Designing a nanobody against glycine cleavage system H protein

An aspartate on a β-strand, with a tyrosine and other acidic residues nearby, marks this site on our target, glycine cleavage system H protein. Every structure and outcome here is computed, and none is measured.

Target: MTYYSESHEYVRVEGEFGYIGITDYAQKALGNIVYVDMPEVDDEVTAGEDFGAVESVKAASDLTSPVSGTVVEVNDALADRPALINEDAAANWLIKVKLADLSELDALMNEEDYLATVQ

Starting nanobody: QVQLQESGGGLVQAGGSLRLSCATSTHTISSYTMAWFRQAPGKEREFVAVLLKFSGRTDYANSVKNRFTISRDNAKNTVYLQMNSLKPEDTAVYYCAAEERSARRLLPEEVANWGQGTQVTVSS

Structure prediction before any mutation:
Amino acid sequence: MTYYSESHEYVRVEGEFGYIGITDYAQKALGNIVYVDMPEVDDEVTAGEDFGAVESVKAASDLTSPVSGTVVEVNDALADRPALINEDAAANWLIKVKLADLSELDALMNEEDYLATVQ
Amino acid sequence: QVQLQESGGGLVQAGGSLRLSCATSTHTISSYTMAWFRQAPGKEREFVAVLLKFSGRTDYANSVKNRFTISRDNAKNTVYLQMNSLKPEDTAVYYCAAEERSARRLLPEEVANWGQGTQVTVSS
């Protein structure tokens, strides 16, 4: 199930893991993405704190983590082809984390509520 | 406002080395993308090196690649620029910069926080 933040990050939860990326709305607003700055495996991320960044042709934006956890995987394809996020933001997550606190999901929106906020 | 203080500049002969330091007592350097710029007399301030705040990855201007190394010591809250194989064209005032956003491409007009600069002079 996928949860969404007001700052346009998502977390797709699969068991004890979460896949974190930016929404389709966010990639459209940013335009063509040319670089991502991602944490490394074993780094900690904290809900509400910045964990990484995307740079487009027109702007750079730091990204706020929707959840807390330990990074277990980084999407290395984005180092070579960051524009994959523009092609399919949902498929091209930035980091996979082992979730530290599932109760943090209660502060996030479901897809229906999120889509209502971006119209 | 981040208060940045550069040090380590001076006069050096071509082929020599210098290490510049940039420190602050007002903020935590690891929360910023840190960069070095330089400005020769009569020229615009130009990018030298960047260290990204999340990954710690570095990037360099082509003119200094493989000669200069940017690094950070979080315990000392200090960023360094190790300059090796110095050339007369490296003569400039060197500025430390701190940027809140993580961006590999930093234009001087976009940088919010500058140090006062340190002079490096490379004689032939």

Numbering runs sequentially along each chain, without an antibody scheme. That aspartate is target D37, and the binder meets it with its CDR2 and CDR3 loops. Residues belong to the binder unless marked as the target's. Each design is made from the baseline, the best design so far.

1. Is R57Y+R105E predicted to bind the target more strongly? Prediction: No, far more weakly. In the baseline, R57 in CDR2 only grazes target Y35, and R105 in CDR3 grazes target E55. The variant has no reliable pose. Removing two positive charges and adding a negative one plausibly suits this acidic surface poorly.

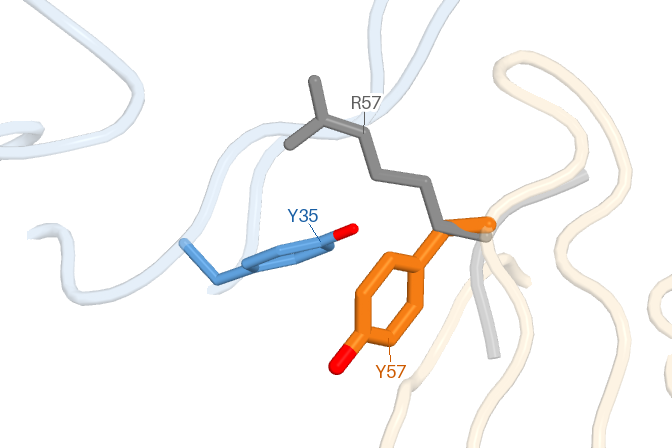
R57Y beside target Y35, with the old side chain gray, the new one orange and the target blue. Here and below, any dashes link polar atoms that lie close in one sampled model; a bond that most other predictions lack is treated as absent in the text.

2. How would binding shift with S102R+R105K? Prediction: It would likely weaken greatly. S102 in CDR3 hydrogen-bonds to target D37 and makes a backbone hydrogen bond with target D62. The variant cannot be placed confidently. Arginine may be too bulky there despite its attractive charge, though R105K could contribute.

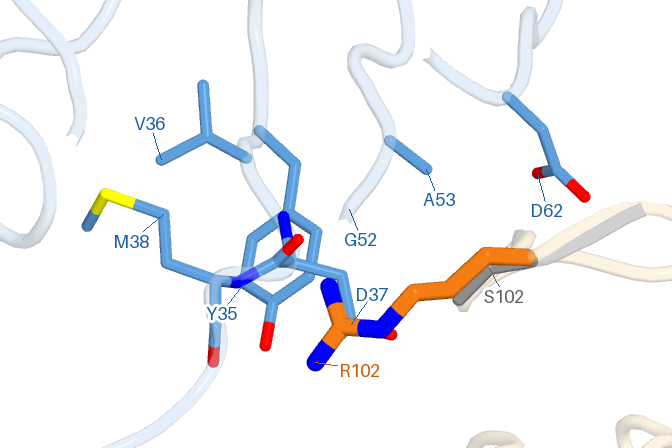
S102R overlaid on the baseline pose, near target D37, A53 and D62.

3. Which binds more tightly, L52F+A103S or the baseline? Prediction: The baseline, by far. L52 in CDR2 rests against target Y35 and D37, while A103 in CDR3 skims target E55 and A60. No dependable pose emerges, perhaps because a rigid ring cannot fit where leucine does.

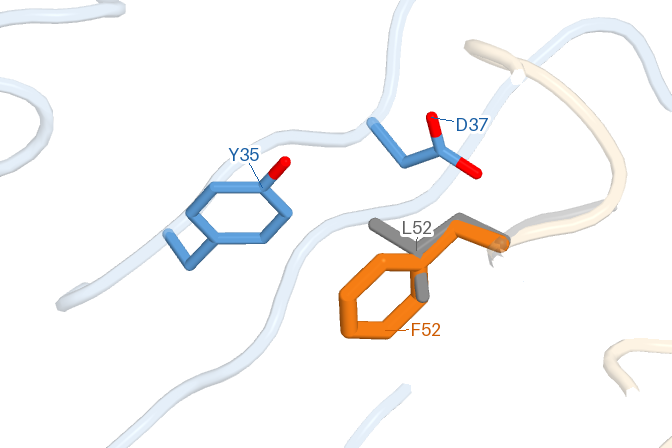
L52F overlaid on the baseline pose, beside target Y35 and D37.

4. Does R104Y leave binding better or worse? Prediction: Worse. R104 in CDR3 lies against target Y35 and makes a backbone hydrogen bond with target E55. With tyrosine the pose becomes uncertain, suggesting that its large ring is a poor substitute here.

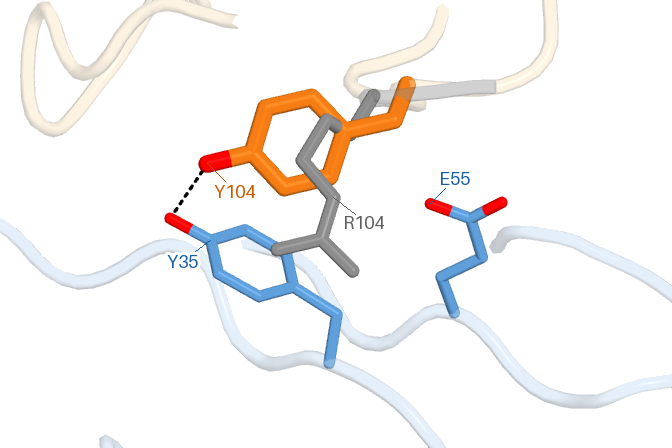
R104Y with target Y35 and E55.

5. In which direction does F54Y+S102G push binding? Prediction: Upward. Y54 in CDR2 keeps phenylalanine's backbone hydrogen bond with target D37 and its packing against target D37, D50, F51, G52, A53 and D62. It also gains a hydrogen bond to target D62, whose carboxylate suits a hydroxyl donor. G102 gives up serine's contacts with target D37 but retains the backbone bond with target D62. The new bond may explain the gain, although glycine's flexibility could also help. Both mutations enter the baseline.

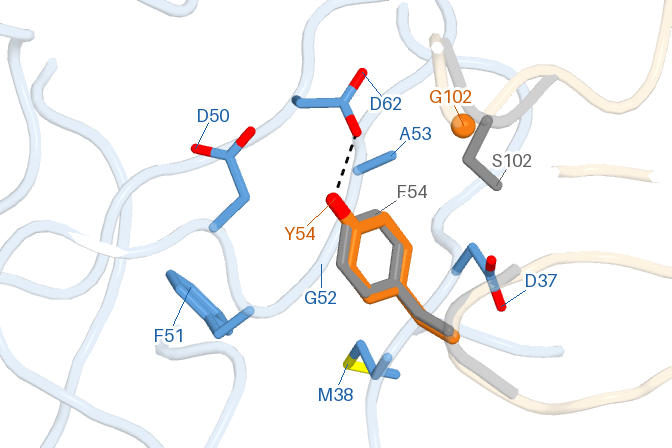
F54Y+S102G among target D37, F51, G52, A53 and D62.

6. Does S55Y+R104Y improve complementarity at the interface? Prediction: No, binding worsens sharply. S55 in CDR2 holds target D37 through side-chain and backbone hydrogen bonds, and the variant lacks a trustworthy pose. Tyrosine probably cannot reproduce serine's close polar fit, and R104Y is already unfavorable alone.

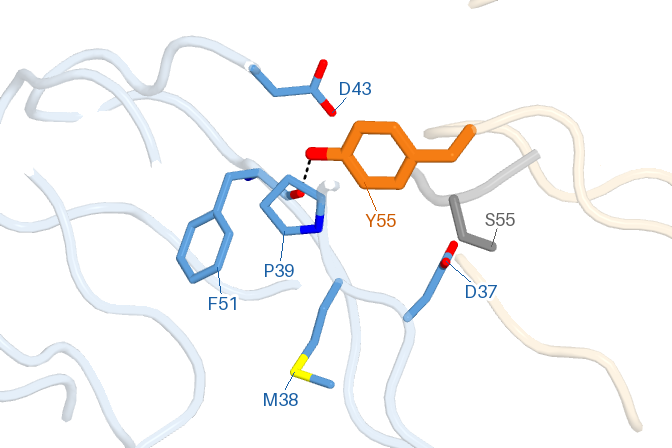
S55Y near target D37, M38 and P39.

7. Is K53H+E100I expected to bind more strongly? Prediction: No, much more weakly. K53 in CDR2 forms a salt bridge with target D62, which E100 in CDR3 hardly reaches. The variant's placement is unresolved. Histidine, shorter and mostly neutral, would struggle to keep that bridge, though E100I may also matter.

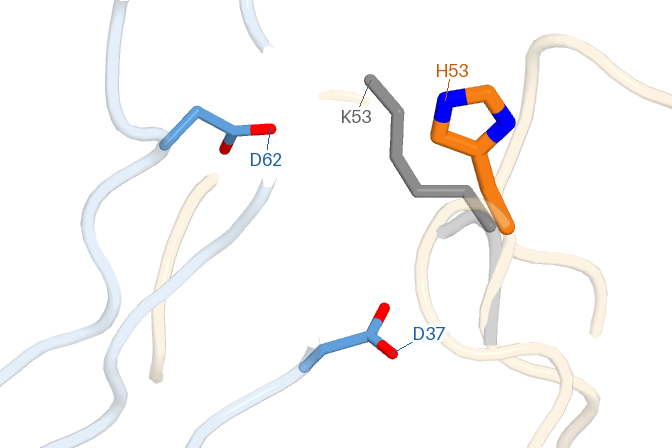
K53H overlaid on the baseline pose, with target D37 and D62.

8. How would binding shift with R57D+R101L? Prediction: It would likely fall steeply. R57 brushes target Y35 and A79, and R101 in CDR3 brushes target A60 and D62. Such light contacts hardly explain why no firm pose remains, but the shift toward negative charge might.

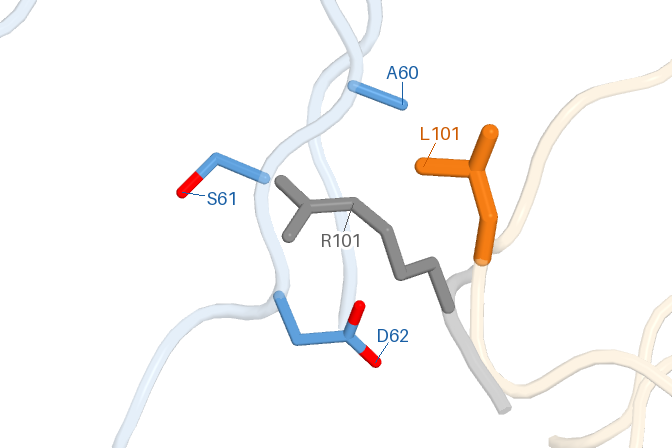
R101L overlaid on the baseline pose, near target A60, S61 and D62.

9. Which holds the target more tightly, R101G+G102K or the baseline? Prediction: The baseline, by a wide margin. G102 makes a backbone hydrogen bond with target D62, whereas the variant has no convincing pose. As with arginine earlier, a long side chain at 102 may crowd the interface, although losing R101 confounds the comparison.

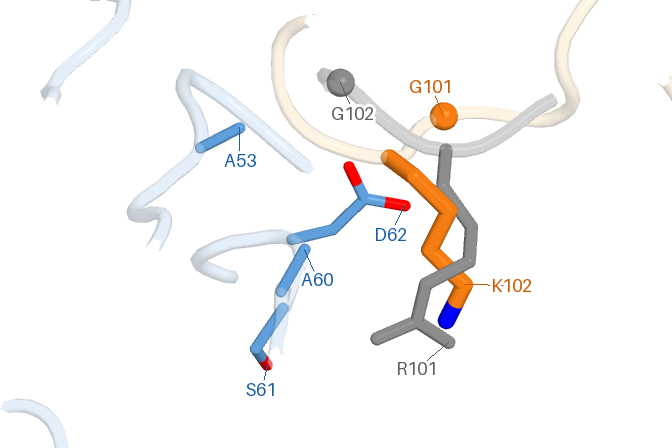
R101G+G102K with target A53, A60, S61 and D62.

10. Is binding better or worse with Y54R+R105Y? Prediction: Far worse. Y54 packs broadly across the target's strands, and R105 makes a backbone hydrogen bond with target E55 in this baseline. Neither replacement can be placed reliably. Even among acidic residues, arginine's charge may not compensate for losing the ring at 54.

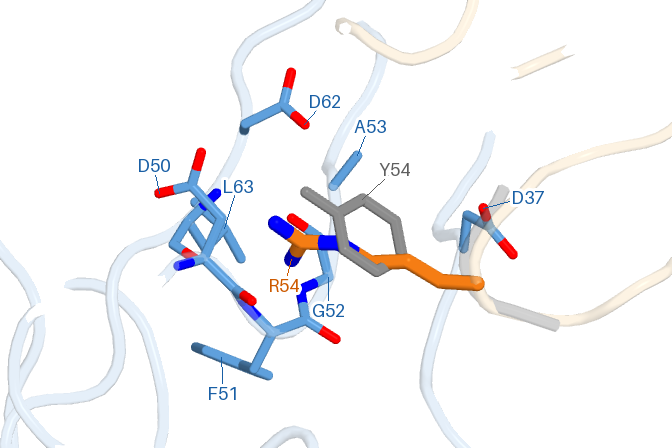
Y54R overlaid on the baseline pose, among target D37, D50, F51 and D62.

11. Which way does Y54H+S55I move binding? Prediction: Steeply downward. Y54 and S55 both hydrogen-bond with target D37, and the pose is uncertain once they change. Histidine offers less packing surface and isoleucine has no hydroxyl, so either could be responsible.

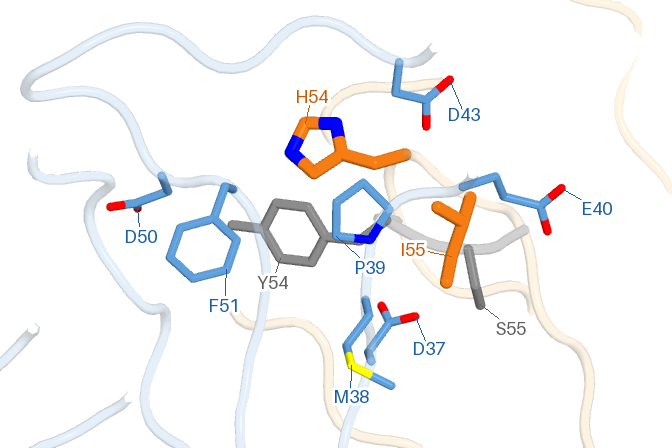
Y54H+S55I overlaid on the baseline pose, near target D37, M38 and F51.

12. Does L52Y+Y54I improve the fit? Prediction: No, binding worsens greatly. The mutations enlarge the side chain resting on target Y35 and D37 and remove the hydroxyl that reaches target D62. With no credible pose to inspect, crowding at 52 and lost contacts at 54 both remain possible.

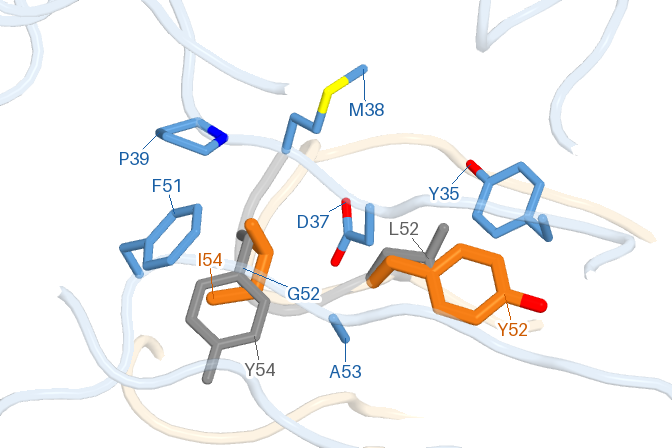
L52Y+Y54I overlaid on the baseline pose, with target Y35, D37 and F51.

13. Is A103R predicted to bind more strongly? Prediction: Yes, it appears to. Alanine scarcely reaches target E55 and A60, whereas arginine packs against target A60. Elsewhere, Y54 gains contact with target M38. The longer side chain probably adds useful surface, and its charge may suit the acidic surroundings, although no salt bridge appears. A103R joins the baseline.

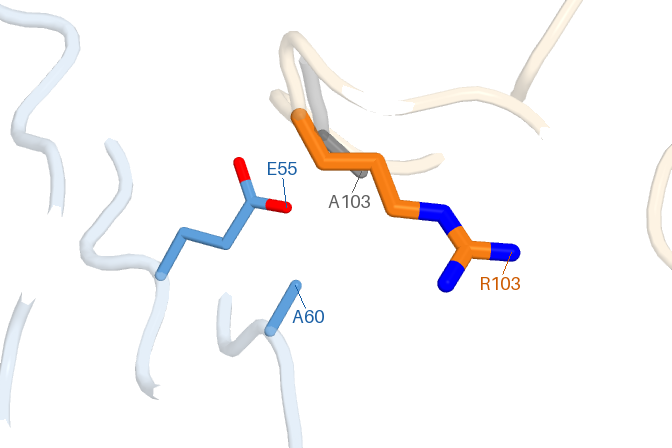
A103R beside target E55 and A60.

14. How would binding respond to K53R+G56S? Prediction: It would likely weaken severely. K53 pairs with target D62, while G56 in CDR2 has no lasting target contact. The charge is conserved, yet the pose becomes doubtful. The salt bridge may need lysine's shape, or the loop may need glycine's flexibility.

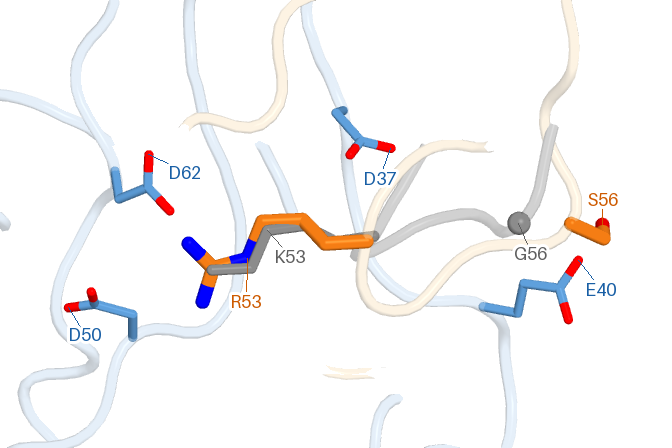
K53R+G56S overlaid on the baseline pose, near target D37, E40, D50 and D62.

15. Which binds more tightly, Y54S or the baseline? Prediction: The baseline, by a long way. Y54 spreads over target D37, M38, D50 through A53, and D62, while the serine variant has no assured pose. This lone mutation suggests that a hydroxyl is not enough without the ring that packs and positions it.

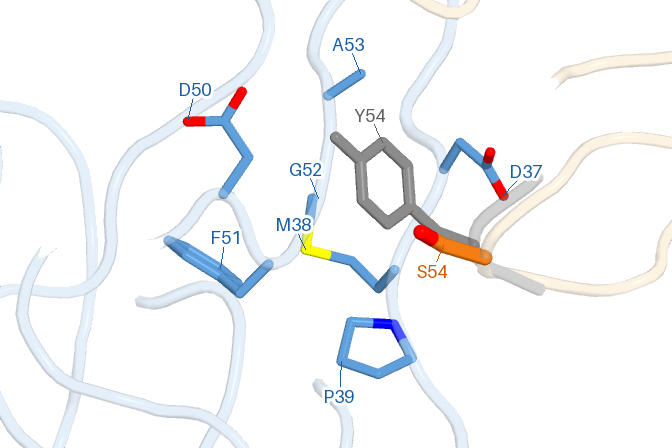
Y54S overlaid on the baseline pose, among target D37, M38, F51 and A53.

16. Does R101K+R104H leave binding better or worse? Prediction: Better. K101 packs against target A60, which arginine only brushes, and keeps the positive charge. H104 preserves the packing against target Y35 and the backbone hydrogen bond with target E55, so its compact ring may fit where tyrosine's seems not to. Neither mutation can take sole credit, and both are carried forward.

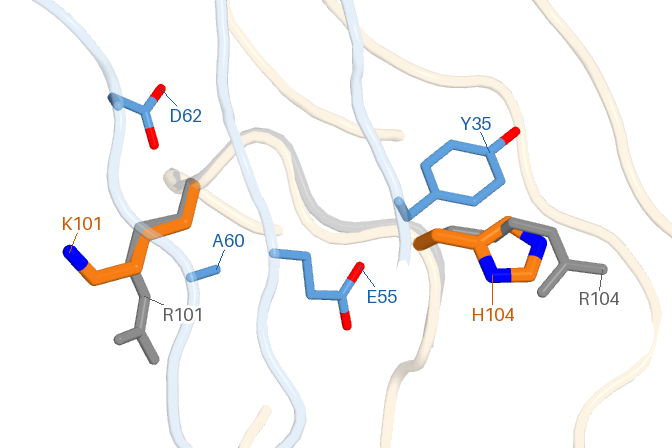
R101K+R104H with target Y35, E55, A60 and D62.

17. In which direction does Y54L push binding? Prediction: Far downward. Tyrosine's broad packing and hydrogen bond to target D62 give way to an uncertain pose. Leucine is hydrophobic but has neither a flat face nor a hydroxyl, so hydrophobicity alone seems insufficient.

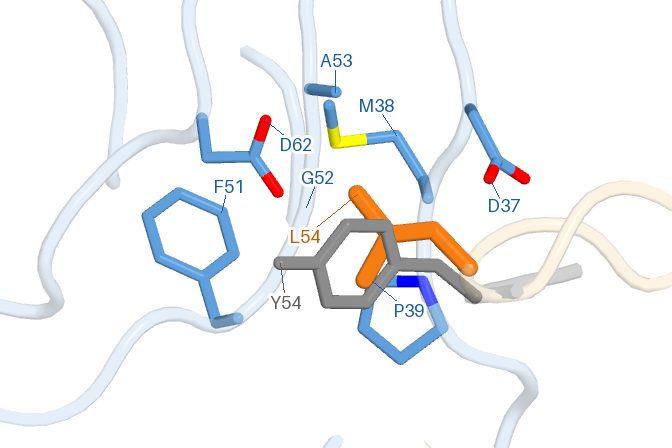
Y54L overlaid on the baseline pose, near target D37, F51, G52 and D62.

18. Does R57I improve complementarity? Prediction: No, binding worsens greatly. R57 lightly touches target Y35 and A79, and I57 still grazes target Y35. So small a contact change does not explain the loss. Arginine may supply longer-range attraction to the acidic target, which would also fit the designs containing R57Y and R57D.

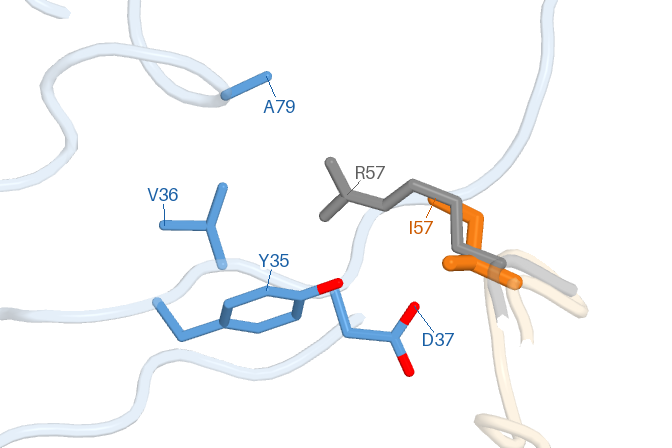
R57I with target Y35, V36, D37 and A79.

The best design overall is design 16, which carries F54Y+R101K+S102G+A103R+R104H. It has a confidently modelled interface and is predicted to bind far better than the start.

Final nanobody: QVQLQESGGGLVQAGGSLRLSCATSTHTISSYTMAWFRQAPGKEREFVAVLLKYSGRTDYANSVKNRFTISRDNAKNTVYLQMNSLKPEDTAVYYCAAEEKGRHRLLPEEVANWGQGTQVTVSS

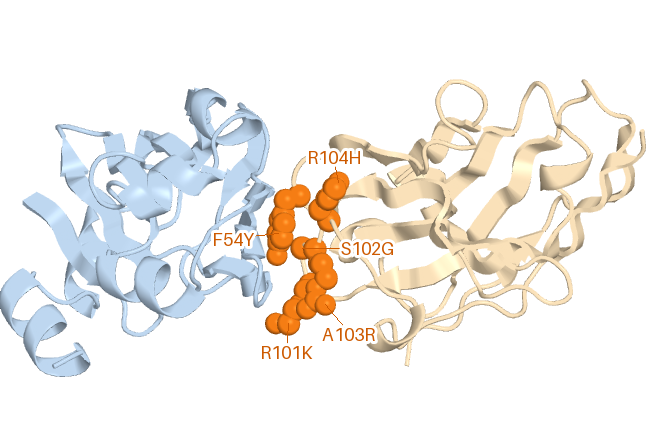
The final complex, with the target pale blue, the binder pale orange and side chains that differ from the start as orange spheres.

What, then, does this target want from a binder? In CDR2, the predictions favor tyrosine at 54, packing broadly and hydrogen-bonding to target D62. Around it they favor leucine at 52 against target Y35 and D37, lysine at 53 for the salt bridge with target D62, and a small, polar serine at 55. In the final model, that serine bonds with target D37 and also pairs backbone to backbone with target M38.

In CDR3, they favor long, positive side chains at 101 and 103 against target A60, a very small residue at 102, and histidine or arginine at 104 against target Y35. Positions 104 and 105 add backbone hydrogen bonds with target E55.

The predictions disfavor trading Y54 for a small or aliphatic residue, putting tyrosine at 104, and removing R57, however slight its contacts look. They also argue against bulk at 52, 55 or 102 and against added negative charge, although that evidence comes only from paired mutations.